Interviewer: What chemical problem does this site pose?

Designer: The target, a quercetin dioxygenase-like cupin family protein from Deinococcaceae, offers a helix rich in alanine and valine beside loops and strands bearing charged and aromatic groups. A binder has to cover the greasy surface while satisfying the polar atoms around it. All structures and binding outcomes here are computed, not measured.

Interviewer: The target sequence is MRVDRLFDSVHLEPGPGFRVRPFSGEHSTALHFHLEAGAVAAEHAHPHEQLTVILRGELEYVLEGETRVLRAGDAVFVPGNARHGGRALSEVEALEFFTPVREDLMQKLAVAEAVSSSAESSLH

The starting binder is QKTVNVEELLEIIKNNPDPEALYEMFKRVREIFEKYGAEDMEEDLEALEELYGSGDYDEFRELFLELLREFFPPDFT

Predicted starting complex, target first:
């Protein structure tokens, strides 16, 4: 059994007030996603298809130029290569799921943990 | 909940005075790049090995910083 403390463990910070932590199986990645109120997840695209499920808060979401406010319990499907992004109208927490695996995010997390872990060892 | 961004990672490398500790960190990072098939990084990784082996520790640090900055561009999600 492989278990991660997805919500509580170290998160990457791609932009101010925006933090994420990925966890992957063989074919998919789950991502814990958090925005502080007013924070922006910049518009981008990736080949991976995406499902986003809002757990709490209000997120102004843009998908291929269409804008809608998403709230707790809302889910959105993002096709592969579709441009998407959002702006937090409040503090937002969400889960995102990708197919195939987001190896790019897994690699970034691994590097960040390796560098951070070495610093903690040096301080002792 | 603890977070990490590229600025913090760069500060860790900038502020570590011990070249051997930096090299151990680099070896762990190299293993990760090799695991994910980073063949386009081979020249930079070899250059870092050569700089450390030659005792060019300031140049080693600067190239390592540059590598990480490029690896963590803004808005990488």
């Amino acid at each position: 059994m492989r278990v991660d403390r997805l919500f509580d463990s170290v998160h990457l910070e791609p932009g101010p007030g925006f933090r994420v932590r990925p966890f992957s199986g063989e074919h998919s990645t789950a991502l814990h996603f958090h925005l502080e109120a007013g924070a922006v997840a910049a518009e981008h695209a990736h080949p991976h298809e995406q499902l986003t499920v809002i757990l709490r808060g209000e997120l102004e979401y843009v998908l291929e130029g269409e804008t809608r406010v998403l709230r707790a319990g809302d889910a959105v499907f993002v096709p592969g290569n579709a441009r998407h992004g959002g702006r937090a109208l409040s503090e937002v927490e969400a889960l995102e799921f990708f197919t195939p695996v987001r190896e790019d995010l897994m690699q970034k997390l691994a590097v960040a943990e390796a560098v951070s872990s070495s610093a903690e060892s040096s301080l002792h | 909940q603890k977070t990490v961004n590229v600025e913090e990672l760069l500060e860790i490398i900038k502020n570590n005075p011990d070249p051997e500790a930096l090299y151990e960190m680099f070896k762990r990072v190299r293993e990760i790049f090799e695991k994910y098939g980073a063949e386009d990084m081979e020249e930079d990784l070899e250059a870092l090995e050569e700089l450390y082996g030659s005792g060019d520790y300031d140049e080693f640090r600067e190239l390592f910083l540059e590598l990480l900055r490029e690896f963590f561009p803004p808005d990488f999600t």

Each trial edits the running best. What do L9I and F76L do in the first?

Designer: They rank lower, so the start remains the running best. I9, in the binder's first helix, still touches the target's A112 and V115. L76, in its tail, keeps phenylalanine's partners, the target's L12, P14, L105 and K108. Leucine may fill that space less fully, though either edit could be responsible.

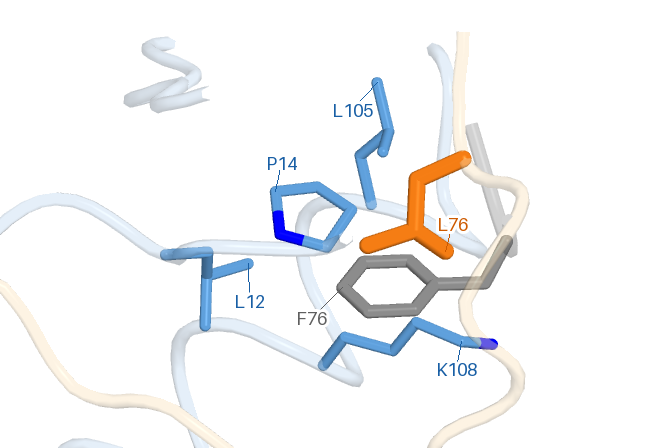
F76L beside the target's L12, P14, L105 and K108, with the old side chain gray, the new orange and target residues blue, as in all close-ups. Here and below, any dashes link polar atoms that lie close in one sampled model; the text counts only contacts that most of the models share.

Interviewer: What about V4T, M25L and R28S?

Designer: They come out about level and are not kept. In the binder's opening loop, T4 loses the target's L12 but retains backbone hydrogen bonds to H11 and E13. In its second helix, L25 adds the target's A114, while S28 gives up arginine's contacts with A114 and S118. Those arginine contacts seem dispensable in this combination.

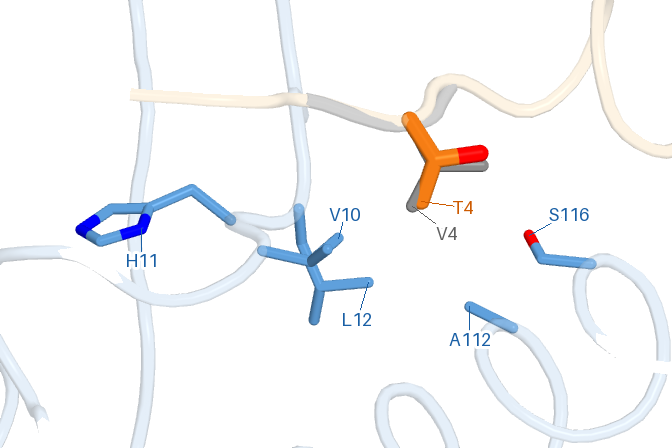
V4T with the target's V10, H11 and L12.

Interviewer: Trial 3 brings I12Y, F33Y and T77N.

Designer: That design ranks far lower. In the first helix, Y12 trades packing on the target's V115 for a hydrogen bond to S122. Y33, in the second, shifts from the target's Q107 to V111, and terminal N77 loses a backbone hydrogen bond to R102. Exchanging nonpolar cover for an exposed polar contact may be a poor bargain.

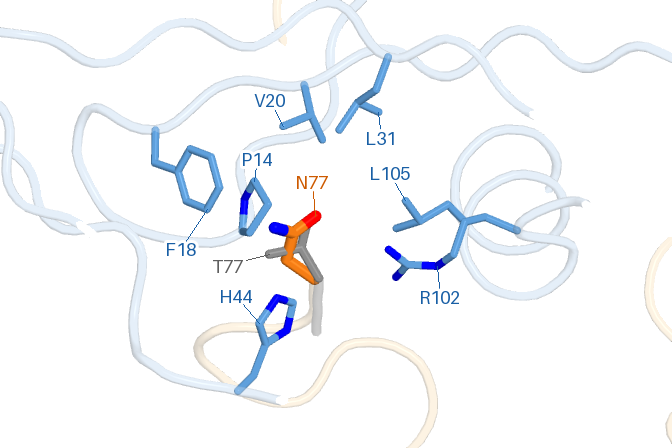
T77N near the target's P14, F18, H44 and R102.

Interviewer: And N5L, I32L and F33Y?

Designer: They fall far behind in the prediction. L5, in the opening loop, cannot make asparagine's hydrogen bond to the target's E13. L32, in the second helix, still covers the target's A110 and V111, and Y33 touches Q107 and V111. The contacts change too little to explain so large a drop.

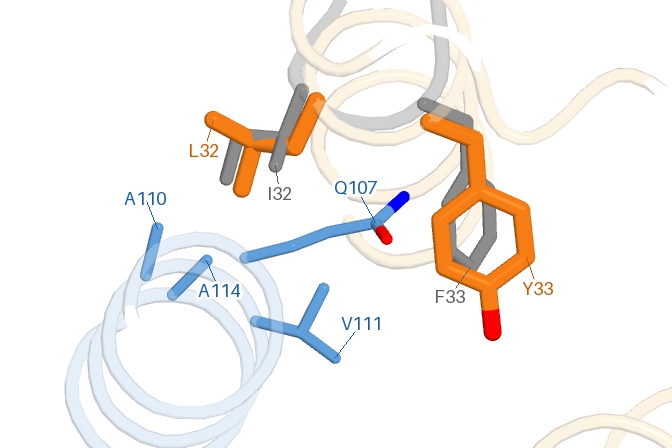
I32L and F33Y facing the target's Q107, A110 and V111.

Interviewer: How do F33Y, A38K and F76L fare?

Designer: Far lower in the ranking. Y33 has no stable contact, and L76 lets go of the target's L12 and L105. The binder's loop residue 38, which only grazed the target's Q107, now puts a positive charge near K108, where repulsion is plausible. Each design containing F33Y so far drops sharply, making the added hydroxyl a suspect, though it never appears alone.

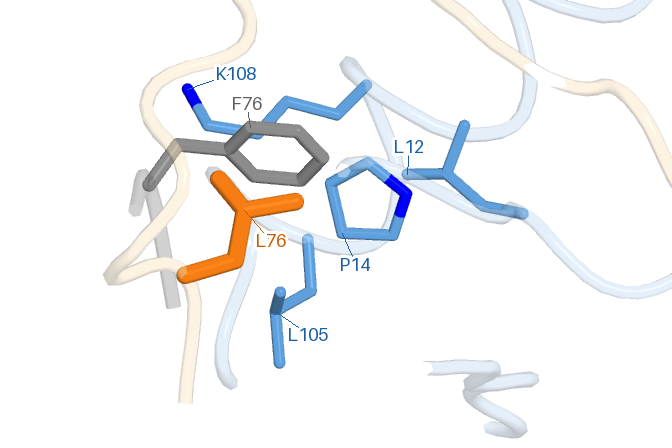
F76L among the target's L12, P14, L105 and K108.

Interviewer: What happens with N5Y and D75M?

Designer: The ranking is essentially unchanged, and the start stays. Y5 rests against the target's E13 without the former hydrogen bond. In the tail, M75 leaves the target's A42 for L12, P14 and K108, a reasonable setting for a flexible, nonpolar chain. Gain and loss may cancel, or neither may matter much.

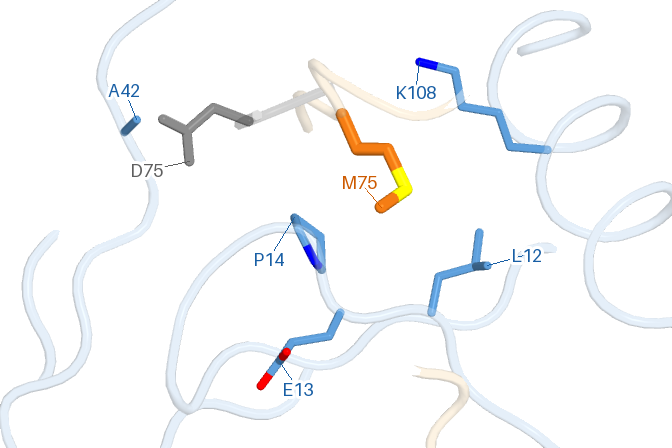
D75M with the target's L12, P14, A42 and K108.

Interviewer: Trial 7 pairs I12M with N16D.

Designer: The pair comes out behind. M12 keeps the target's A119 but loses V115, as tyrosine did. D16, in a binder loop that had no lasting contact, merely brushes the target's S122. Compact, branched isoleucine may fit this helix face better than longer side chains.

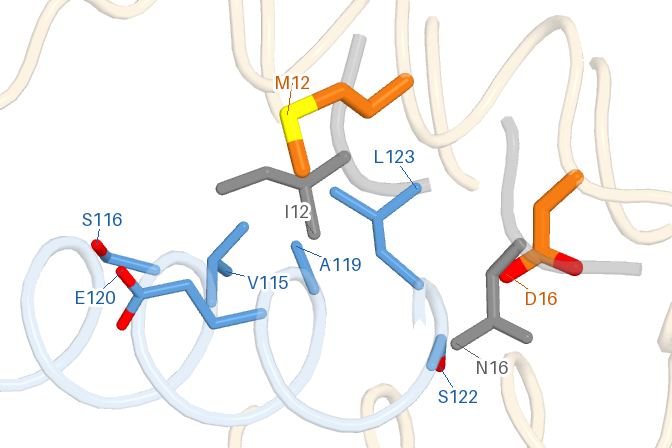
I12M and N16D near the target's V115, A119 and S122.

Interviewer: What of A21L, L68V and F76K?

Designer: They rank far lower. L21, in the second helix, newly reaches the target's S122, while V68, in the fourth, loses a marginal touch on V111 and V115. K76 abandons all of phenylalanine's contacts. A charged side chain probably suits that leucine- and proline-lined patch poorly.

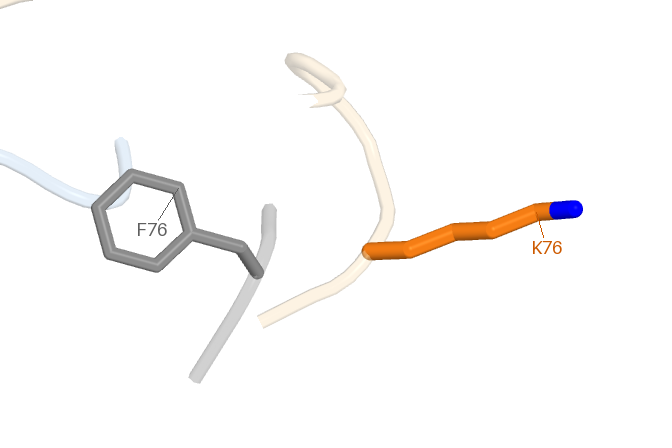
F76K, with the old binder laid onto the new pose and no target residue close enough to draw.

Interviewer: Suppose the edits are T3N, I32Y and Y36N.

Designer: The prediction puts that design far behind. N3, in the opening loop, adds the target's H11 to R19, and Y32 adds Q107 to A110 and V111. But N36, in the second helix, loses the ring's packing on the target's E103, M106 and Q107. Asparagine is probably too short and polar to replace it.

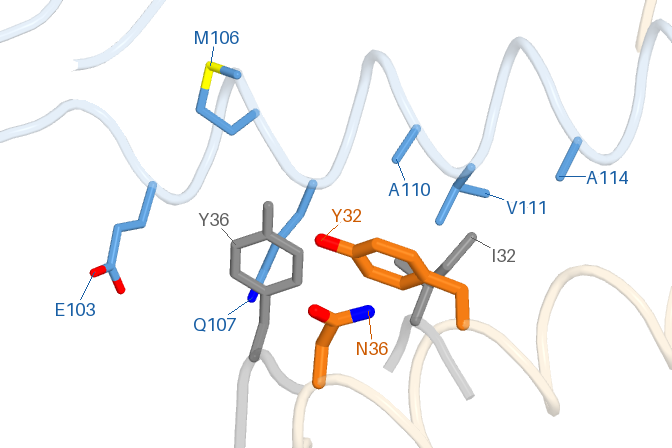
I32Y and Y36N along the target's E103, M106, Q107, A110 and V111.

Interviewer: Trial 10 has V4F, N5S and F72R.

Designer: It ranks far lower, with no reliable binding pose, so new contacts cannot be read. The binder's V4 and N5 had lain along the target's V10 to E13, and F72, in the fourth helix, covered K108, V111 and A112. Arginine there could bring charge onto nonpolar surface and close to a lysine, but that is conjecture.

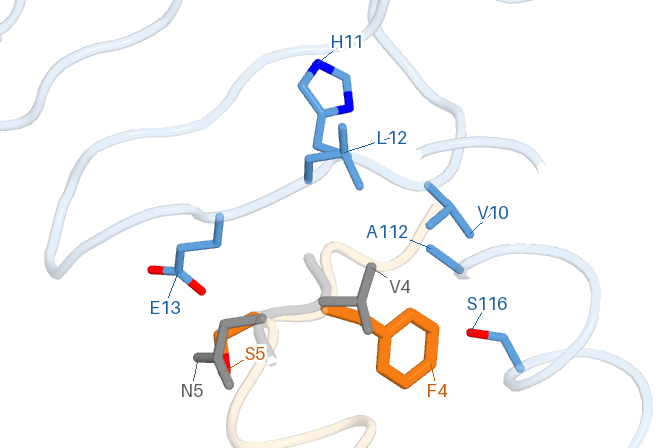
V4F and N5S with the target's V10, H11, L12 and E13.

Interviewer: Where do R28Y, Y36L and F71Y land?

Designer: Far behind, and the prediction cannot place this binder with confidence either. All the replaced residues faced the target's helix, with F71, in the binder's fourth helix, against Q107, K108 and V111. An added hydroxyl there, or losing the ring at 36, might disturb the fit, but the cause is unresolved.

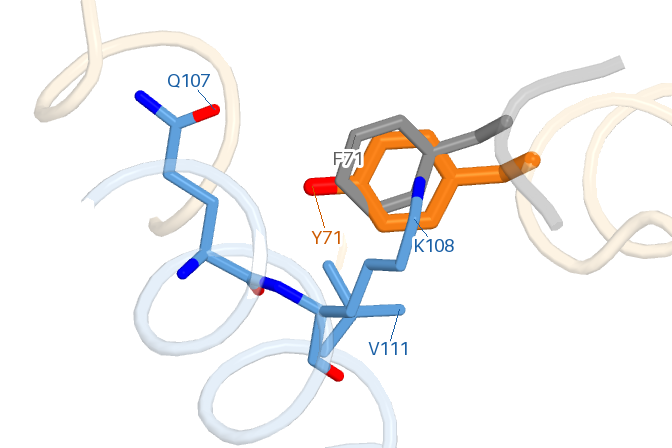
F71Y with the target's Q107, K108 and V111.

Interviewer: And N16Q with L68A?

Designer: Together they rank lower. Q16 gains a hydrogen bond to the target's S122, but A68 no longer skims V111 and V115, and the binder's F72 slips off the target's A112. L68 may support neighboring side chains more than its faint contact suggests.

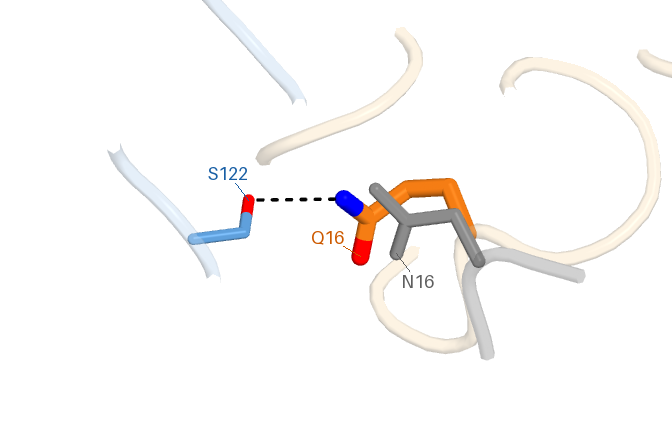
N16Q beside the target's S122.

Interviewer: What follows from I32F, F72V and F76M?

Designer: A much lower rank, without a trustworthy pose. The binder's I32 and F72 both covered the target's V111, and F76 lay on L12 and P14. All the replacements are nonpolar, which suggests that shape matters as well as greasiness.

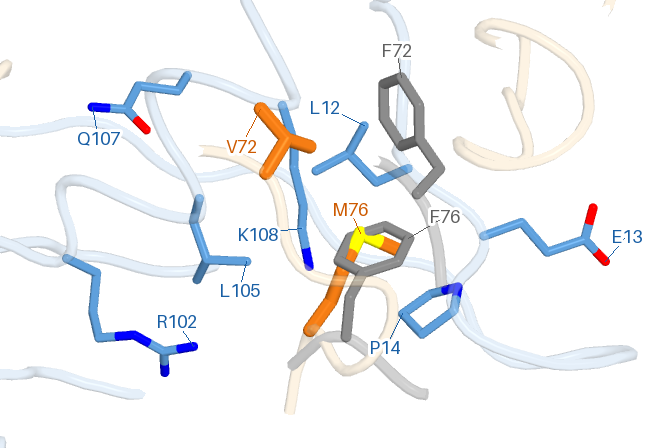
F76M and F72V with the target's L12, P14, L105 and K108.

Interviewer: Trial 14 combines I32T and F76Y.

Designer: It comes out far behind, leaving the start as the running best. T32 still meets the target's A110 and V111, but brings a hydroxyl to a nonpolar spot. Y76 keeps the target's P14 and gains F18 while losing L12, L105 and K108. Either added hydroxyl could be costly.

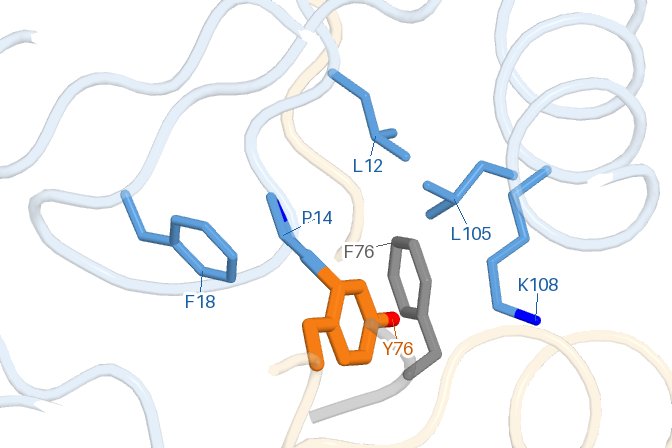
F76Y among the target's L12, P14, F18, L105 and K108.

Interviewer: How about V4Y and Y36F?

Designer: They rank higher and become the running best. Y4 keeps valine's backbone hydrogen bonds and its packing on the target's V10 and L12, then reaches across to L109, A112, E113 and S116. F36 retains tyrosine's partners, the target's E103, M106 and Q107. The ring spanning the target's loop and helix is the likelier explanation, though the edits are not separated.

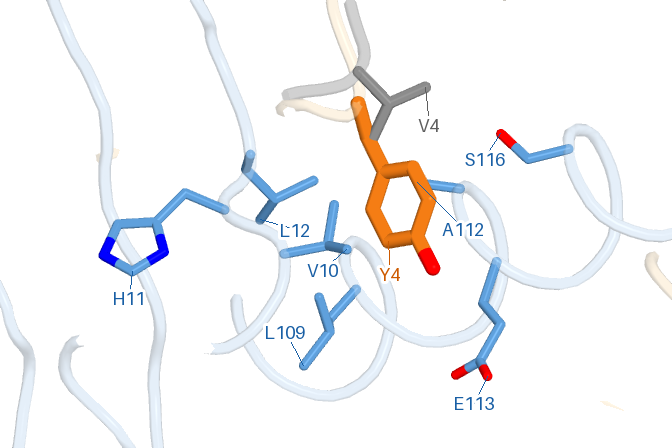
V4Y between the target's V10 and L12 and its L109, A112, E113 and S116.

Interviewer: Trial 16 applies F36W, F71L and D75F to that design.

Designer: It ranks about the same, so none is carried forward. W36 covers the same target residues as phenylalanine. L71 loses the target's Q107 but holds K108 and V111, and F75 moves from H44 to G15 and P16. These binder positions appear to allow some variety.

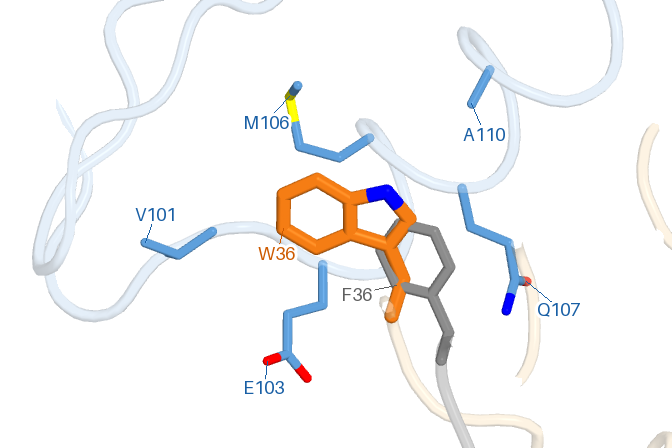
F36W against the target's E103, M106 and Q107.

Interviewer: What about Y4F, I32V and F72L?

Designer: They come out behind the running best. F4 still reaches the target's helix but loses L12 and the backbone hydrogen bond to E13. V32 keeps the target's A110 and V111, while L72 exchanges K108 for A112. Each side chain is smaller, so packing may loosen, and tyrosine's hydroxyl cannot be singled out.

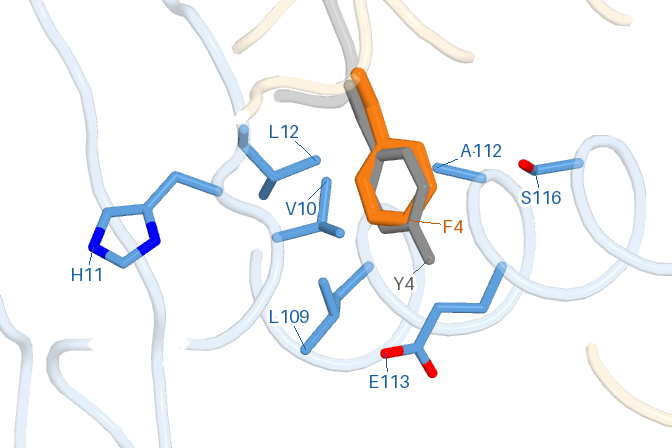
Y4F with the target's V10, L12, L109, A112, E113 and S116.

Interviewer: And P73A, D75P and T77S?

Designer: These tail edits come out ahead and are kept. The binder's P73 only grazed the target's K108, whereas A73 and P75 both hydrogen-bond to it through their backbones, with P75 still against H44. S77 trades the target's F18 and V20 for the target's F33, and adds H46 to its backbone bonds with H44 and R102. Moving the proline may reshape the tail to present its backbone oxygens better, though the credit is shared.

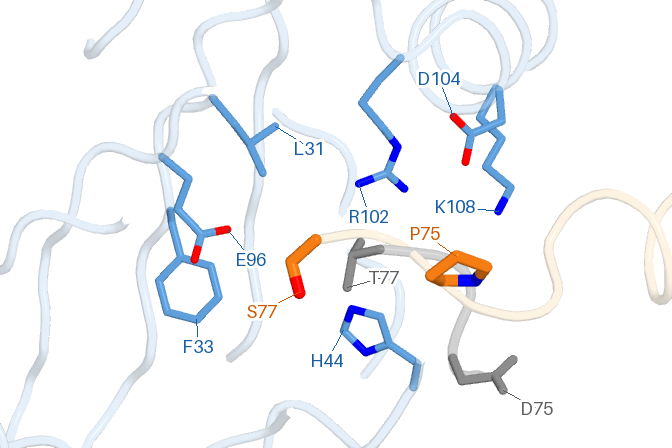
T77S and D75P near the target's F33, H44, R102 and K108.

Interviewer: Which design is best overall?

Designer: That one, carrying V4Y, Y36F, P73A, D75P and T77S. It ranks above the start, with a confidently predicted interface.

Its sequence is QKTYNVEELLEIIKNNPDPEALYEMFKRVREIFEKFGAEDMEEDLEALEELYGSGDYDEFRELFLELLREFFAPPFS

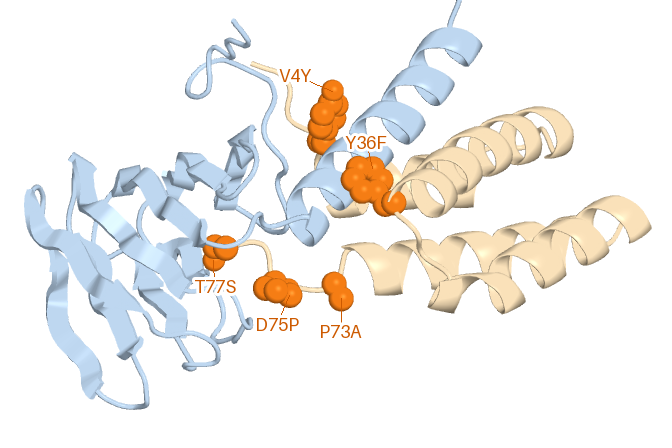
The final complex, with the target pale blue, the binder pale orange and side chains that differ from the start as orange spheres.

Interviewer: What does this target want from a binder?

Designer: The predictions favor nonpolar cover along the target's helix, flanked by backbone hydrogen bonds. The binder's L9 and I12 lie on the target's V115, and the binder's I32, F33, F71 and F72 surround V111, with a ring at binder position 36 against Q107. In the opening loop, they favor tyrosine at 4, bridging the target's loop and helix while its backbone pairs with H11 and E13. In the tail, they favor phenylalanine at 76 on the target's L12 and P14, with A73, P75 and S77 offering backbone atoms to K108, H44, H46 and R102.

They disfavor designs that add polar groups at binder positions 32, 33, 72 or 76, shrink 68 or 72, lengthen 12, or place positive charge beside the target's K108. Since edits always come in groups, these are patterns and not isolated effects, but an extra hydrogen bond at the rim does not appear to make up for lost nonpolar packing.